Client: My starting design is a 65-residue minibinder against Immunity protein 70 from Lachnospiraceae. How does it sit on the target?

Target sequence: MELYLAKTLDGMKKYGPIYDLSMEPAERVESYQFGFEENEWLLDNVIDGINAECDTLLDDGDYDFISADKCKALKDYLKKMDKSMIPSEYHEVIQKLIEFSDKAIEYGTGMAIDL

Starting design: SRKRRKETPGERRLVAELHRLARRIYFSLIDAVHEAGGPDAAEIVDALYAIRRATRLEISEAGRQ

Folding the sequences together gives this model.
Amino acid sequence: MELYLAKTLDGMKKYGPIYDLSMEPAERVESYQFGFEENEWLLDNVIDGINAECDTLLDDGDYDFISADKCKALKDYLKKMDKSMIPSEYHEVIQKLIEFSDKAIEYGTGMAIDL
Amino acid sequence: SRKRRKETPGERRLVAELHRLARRIYFSLIDAVHEAGGPDAAEIVDALYAIRRATRLEISEAGRQ
Repeated sequence: MELYLAKTLDGMKKYGPIYDLSMEPAERVESYQFGFEENEWLLDNVIDGINAECDTLLDDGDYDFISADKCKALKDYLKKMDKSMIPSEYHEVIQKLIEFSDKAIEYGTGMAIDL
Repeated sequence: SRKRRKETPGERRLVAELHRLARRIYFSLIDAVHEAGGPDAAEIVDALYAIRRATRLEISEAGRQ
């Protein structure tokens, strides 16, 4: 279960409008691994909002790519979440989602969520 | 309009495995289209992506039945 951030999209295979960042080397893609408990919490509390804001179809066991032009909507959604309602064990994965969305905008690339 | 129910733990595991399988199939099919090449490759990729979206919706919906 990973988050992926593309440092570049140059030379990557395209699978329709998305990229498979899971097969790229670390010099091209930054990754963040998270566990089953974080995955379950994201599915229950966050993923439906991401799907609505980013026009993705994420669900349990699935993968989607979020292009840079949608990463502002992603970041805005995550920053609107009430941090006092987020258990402390999930703060890191939320901060990584925000960090990757910011970097994707900066790089003009995108990120992916692999559940 | 149809009522949406919560998935059981067993249904959630099945949904996850179906999504993982469908993803692998989609990426393999796109790889095969690119390897074969031809003037219609872009149209075939577009059609496969439309099928992938429909399949993802059906898997998610079936898991909630």

Consultant: Structures and outcomes alike come from a computer model, with no lab measurement behind them. Two binder helices meet a largely acidic surface. On helix 1, R12 pairs with target E40, D44 and D60, H19 hydrogen-bonds to target D62, and R23 pairs with target D20 and D114. Farther along, binder Y26, F27, I30 and D31 gather around target Y15. Helix 2 runs past target P17, L57, D59, D62 and D64.

Client: What does Y49->M do in the binder's second helix?

Consultant: It is predicted to be tolerated, with no real change in rank. The tyrosine rests on target P17, and methionine touches both P17 and G16. Either side chain seems able to cover this bit of loop. The starting sequence remains the working design.

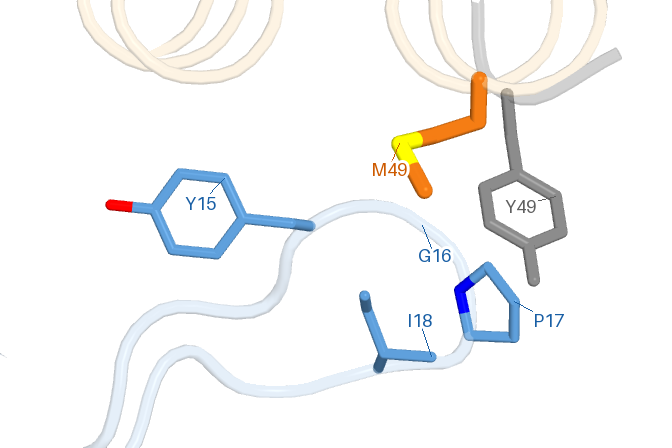
Y49->M beside target G16 and P17, with the old side chain in gray, the new one in orange and target residues in blue. These views use one predicted model apiece and draw its polar contacts as dashes; the discussion ignores those that don't recur across predictions.

Client: And D31->F, in helix 1?

Consultant: That design ranks far worse, so D31 stays. The aspartate forms a salt bridge with target K13 and hydrogen-bonds to and packs against target Y15. Phenylalanine only grazes them, and binder Y26 loses its hold on Y15 too. A few new contacts appear elsewhere, but a bulky ring with no hydrogen-bonding group probably unsettles the arrangement around Y15.

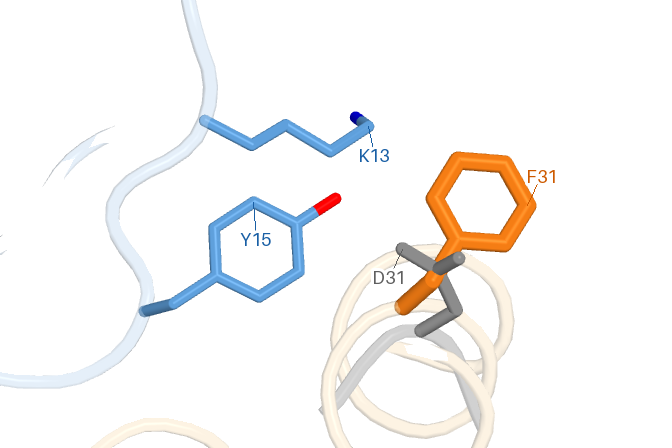
D31->F with target K13 and Y15.

Client: How does R56->M in helix 2 fare?

Consultant: It is predicted to weaken binding and is not kept. The arginine lies against target L57, hydrogen-bonds to the backbone of target L57 and Y63, and pairs with target D62 and D64. Methionine packs against L57 and D62 but makes none of those polar bonds, which may leave the acidic D62 poorly satisfied.

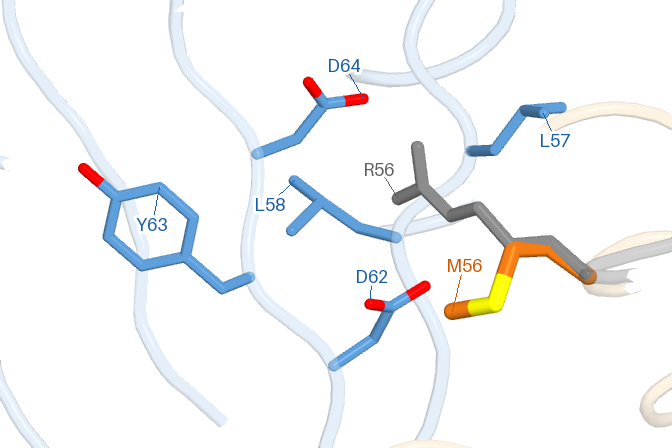
R56->M among target L57, D62, Y63 and D64.

Client: What about A16->T in helix 1?

Consultant: The ranking is essentially unchanged. Alanine sits against target D60. Threonine adds a hydrogen bond to it and touches target G61, while binder H19 gains a bond to target D59. There appears to be room for a small polar group, but the extra contacts bring no clear benefit, and the working design keeps alanine.

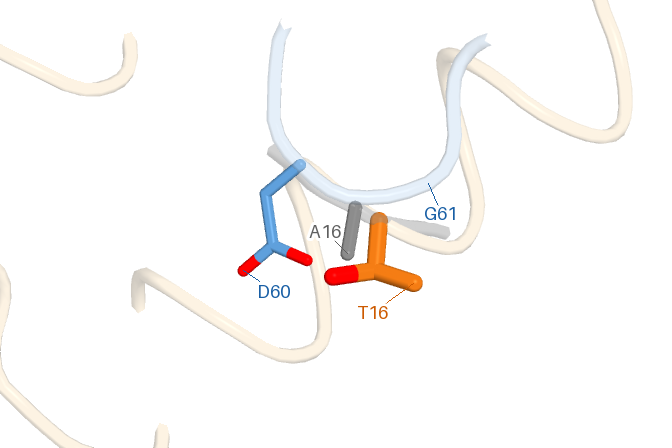
A16->T next to target D60 and G61.

Client: Suppose helix 1 carries H34->E.

Consultant: The calculation disfavors it, so histidine stays. H34 only brushes target K14, whereas glutamate forms a salt bridge with target K13. That looks like a gain, and the contacts don't explain the poorer result.

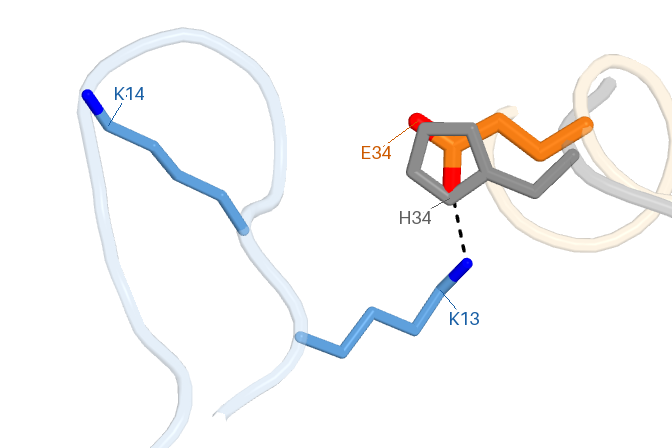
H34->E near target K13 and K14.

Client: What happens with H19->W, in the same helix?

Consultant: It is expected to reduce affinity sharply, and H19 is retained. Histidine fits against target D59, G61 and D62 and hydrogen-bonds to D62. Tryptophan keeps only the packing on D62. Helix 2 changes partners too: R52 and R53 gain contacts, but R56 loses its bond to the target Y63 backbone and S60 its bond to target D59. The larger ring is probably a poor fit for this polar turn.

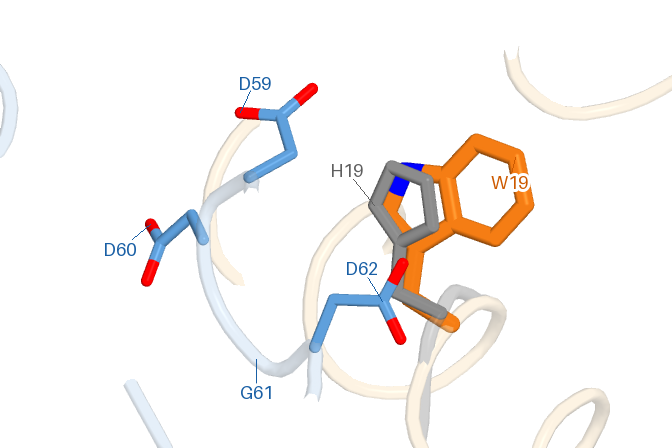
H19->W against target D59, D60, G61 and D62.

Client: How about R56->Q in helix 2?

Consultant: This substitution is predicted to strengthen binding, and it enters the working design. Glutamine gives up arginine's salt bridges and backbone bonds, but still lies against target L57 and hydrogen-bonds to target D62. Elsewhere, binder H19 gains a bond to target D59, and binder Y26 and Y49 both reach target I18.

Since methionine ranks worse here, a polar partner for D62 seems to matter, though it needn't be charged. The advantage over arginine is less clear; the shorter side chain may let the helices settle more closely.

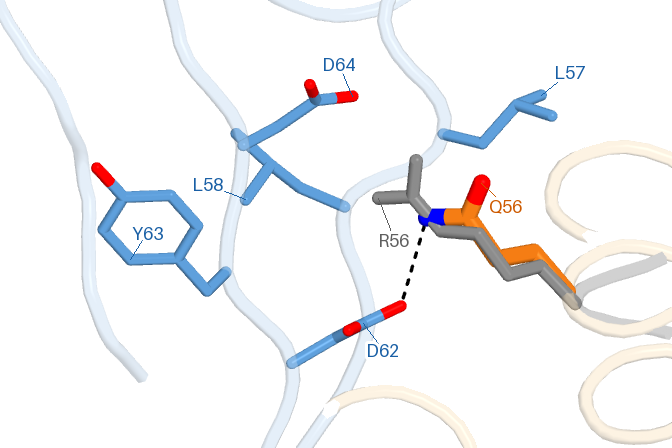
R56->Q with target L57, D62, Y63 and D64.

Client: With Q56 in place, what does R52->Y do one turn away?

Consultant: It ranks worse than the working design and is dropped. R52 pairs with target D62 and, in this background, hydrogen-bonds to the target Y63 backbone. Tyrosine makes only glancing contact with target I18 and Y63. Binder R20 and Y26 pick up bonds to the target backbone, but binder R23 loses its links to target D20, S22 and D114. Removing the charge beside D62 may therefore disturb the wider interface.

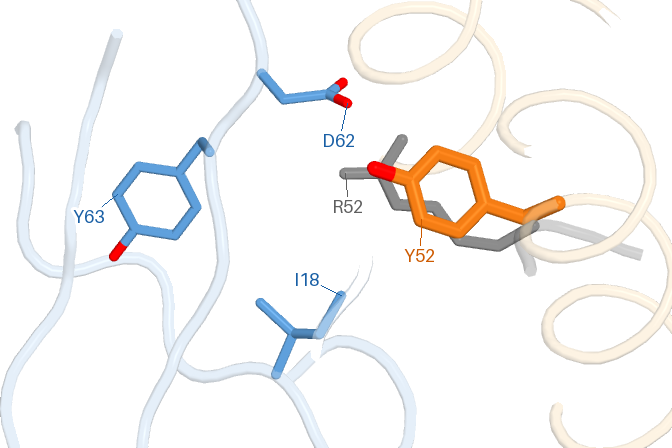
R52->Y near target I18, D62 and Y63.

Client: What is the outcome for F27->R in helix 1?

Consultant: The calculation rates it about level, so F27 remains. Phenylalanine packs against target Y15, I18, D20 and Y63. Arginine keeps contact with Y15 and D20 and forms a salt bridge with the latter, while several neighboring contacts shift. At this border between nonpolar and acidic surface, a charge pair plausibly offsets the lost packing.

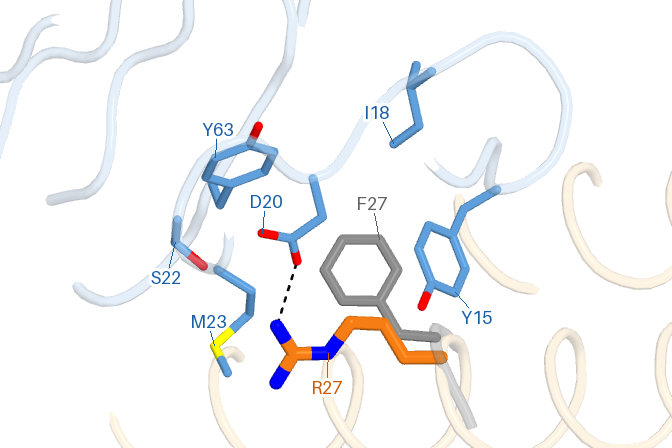
F27->R among target Y15, I18, D20 and Y63.

Client: And R52->L in helix 2?

Consultant: Leucine is predicted to be damaging and is not carried forward. It finds no lasting partner in place of arginine's bonds to target D62 and Y63. Despite some new contacts elsewhere, binder H19 loses its bond to D62, and binder Y26 lets go of target Y15. Together with the tyrosine result, this suggests the position needs arginine's reach and positive charge.

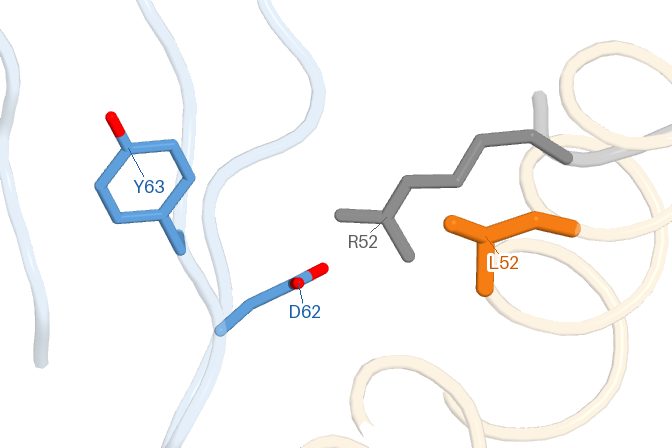
R52->L beside target D62 and Y63.

Client: How does L57->Y in the binder's second helix compare?

Consultant: It ranks about the same, and leucine stays. Binder L57 packs against the target leucine that happens to share its number, while tyrosine scarcely touches it. That packing apparently contributes little.

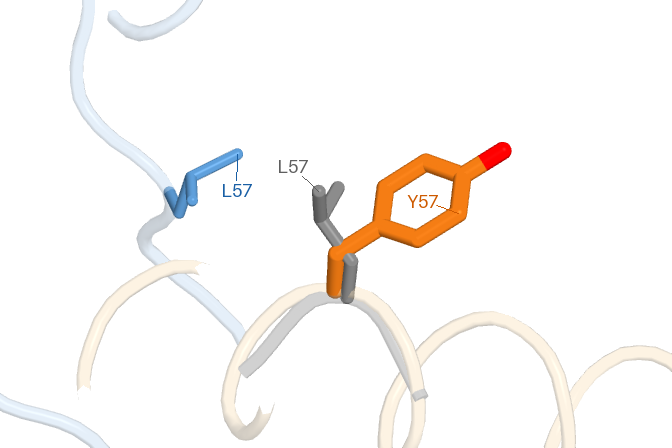
Binder L57->Y opposite target L57.

Client: What about D31->E in helix 1?

Consultant: It is predicted to be tolerated, without displacing the working design. Glutamate loses the salt bridge to target K13 but keeps the hydrogen bond and packing with target Y15, and binder R4 picks up a salt bridge with target D59. Set beside the phenylalanine result, this points to Y15 as the more important partner.

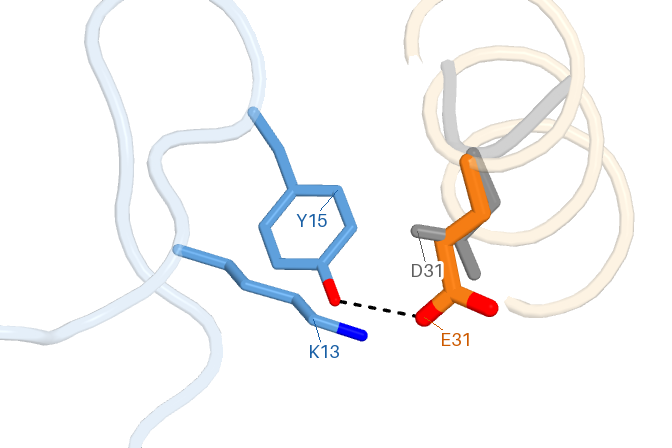
D31->E with target K13 and Y15.

Client: And binder L57->I?

Consultant: No appreciable change in affinity is expected, so it isn't adopted. Isoleucine packs against target L57 as leucine does. With tyrosine also accepted, this helix 2 position seems undemanding about shape.

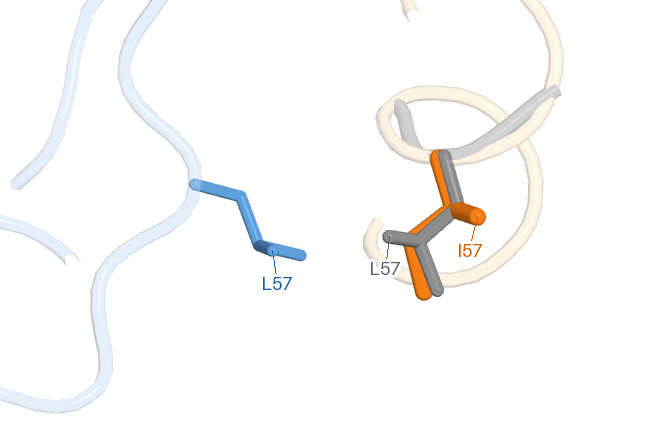
Binder L57->I opposite target L57.

Client: What does S60->R do, farther along helix 2?

Consultant: The calculation is indifferent to it, and S60 stays. Serine hydrogen-bonds to target D59. Arginine lies against that aspartate without forming a salt bridge, so a nearby opposite charge is apparently not enough by itself.

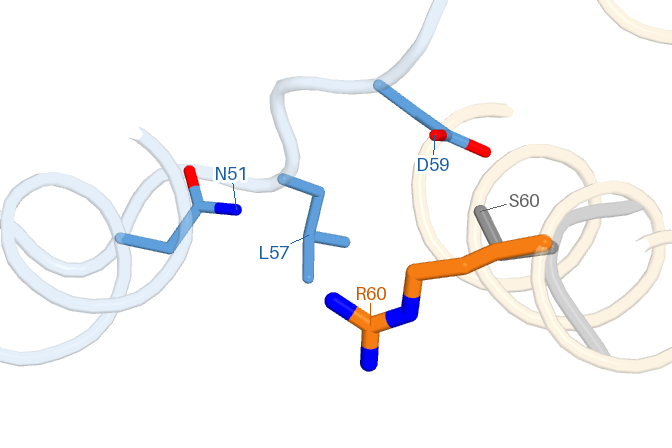
S60->R near target N51, L57 and D59.

Client: How about E7->R, in the loop before helix 1?

Consultant: It is expected to enhance affinity, and it joins Q56 in the working design. The glutamate has no steady partner, and in the starting structure it sits near the like charge of target D59. Arginine forms salt bridges with both target D59 and D60. Reversing the charge likely turns a mild repulsion into attraction.

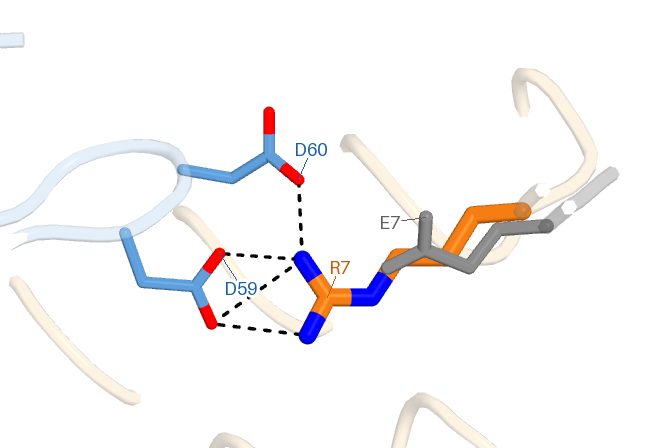
E7->R beside target D59 and D60.

Client: What happens with R4->M, in the same loop?

Consultant: The rank hardly moves, and R4 is kept. Neither side chain holds a steady contact with the target, which fits the neutral result.

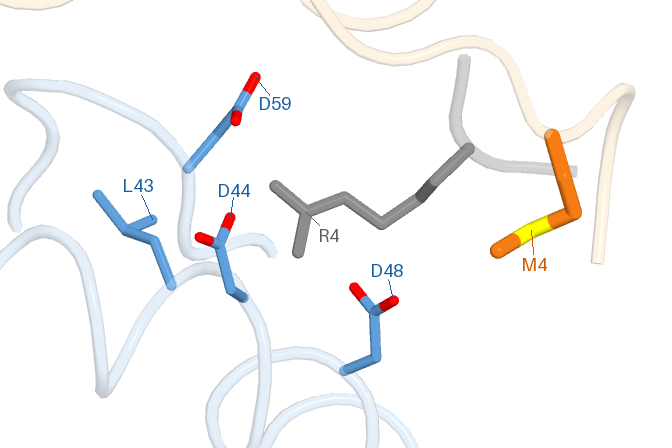
R4->M with target L43, D44, D48 and D59.

Client: Which design is best overall?

Consultant: The one carrying R56->Q + E7->R. It ranks far better than the start, and its interface is predicted with confidence.

Final design: SRKRRKRTPGERRLVAELHRLARRIYFSLIDAVHEAGGPDAAEIVDALYAIRRATQLEISEAGRQ

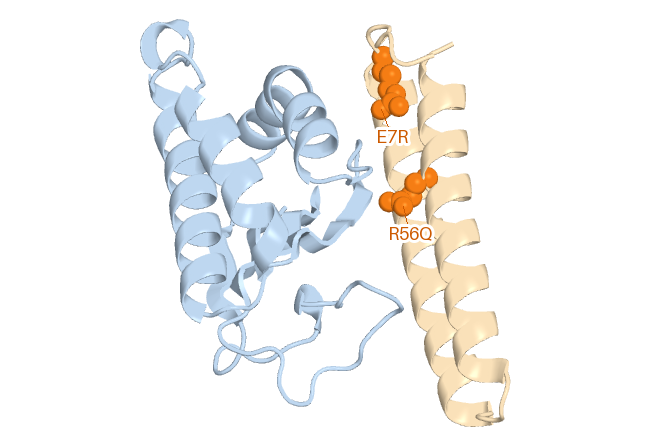
The whole final complex, with the target in pale blue, the binder in pale orange and the side chains that differ from the start as orange spheres.

Client: So what does this target want from a binder?

Consultant: The predictions favor positive charges and hydrogen-bond donors that reach the acidic stretch around target D59, D60 and D62. That means arginine at binder positions 7 and 52, the compact histidine at 19, and glutamine at 56, where it outranks both arginine and methionine. Binder R12 and R23 add salt bridges to other acidic residues, though neither is varied here.

Around target Y15, the calculation favors an acidic hydrogen-bond partner at binder position 31, alongside packing from Y26, F27 and I30. There is some latitude at binder positions 4, 16, 27, 49, 57 and 60, at least for the substitutions considered.

The predictions argue most strongly against tryptophan at 19 and phenylalanine at 31. They also disfavor tyrosine or leucine at 52, methionine at 56, and glutamate at 7 or 34. An added salt bridge does not guarantee a better rank, so each should be weighed along with what happens across the rest of the interface.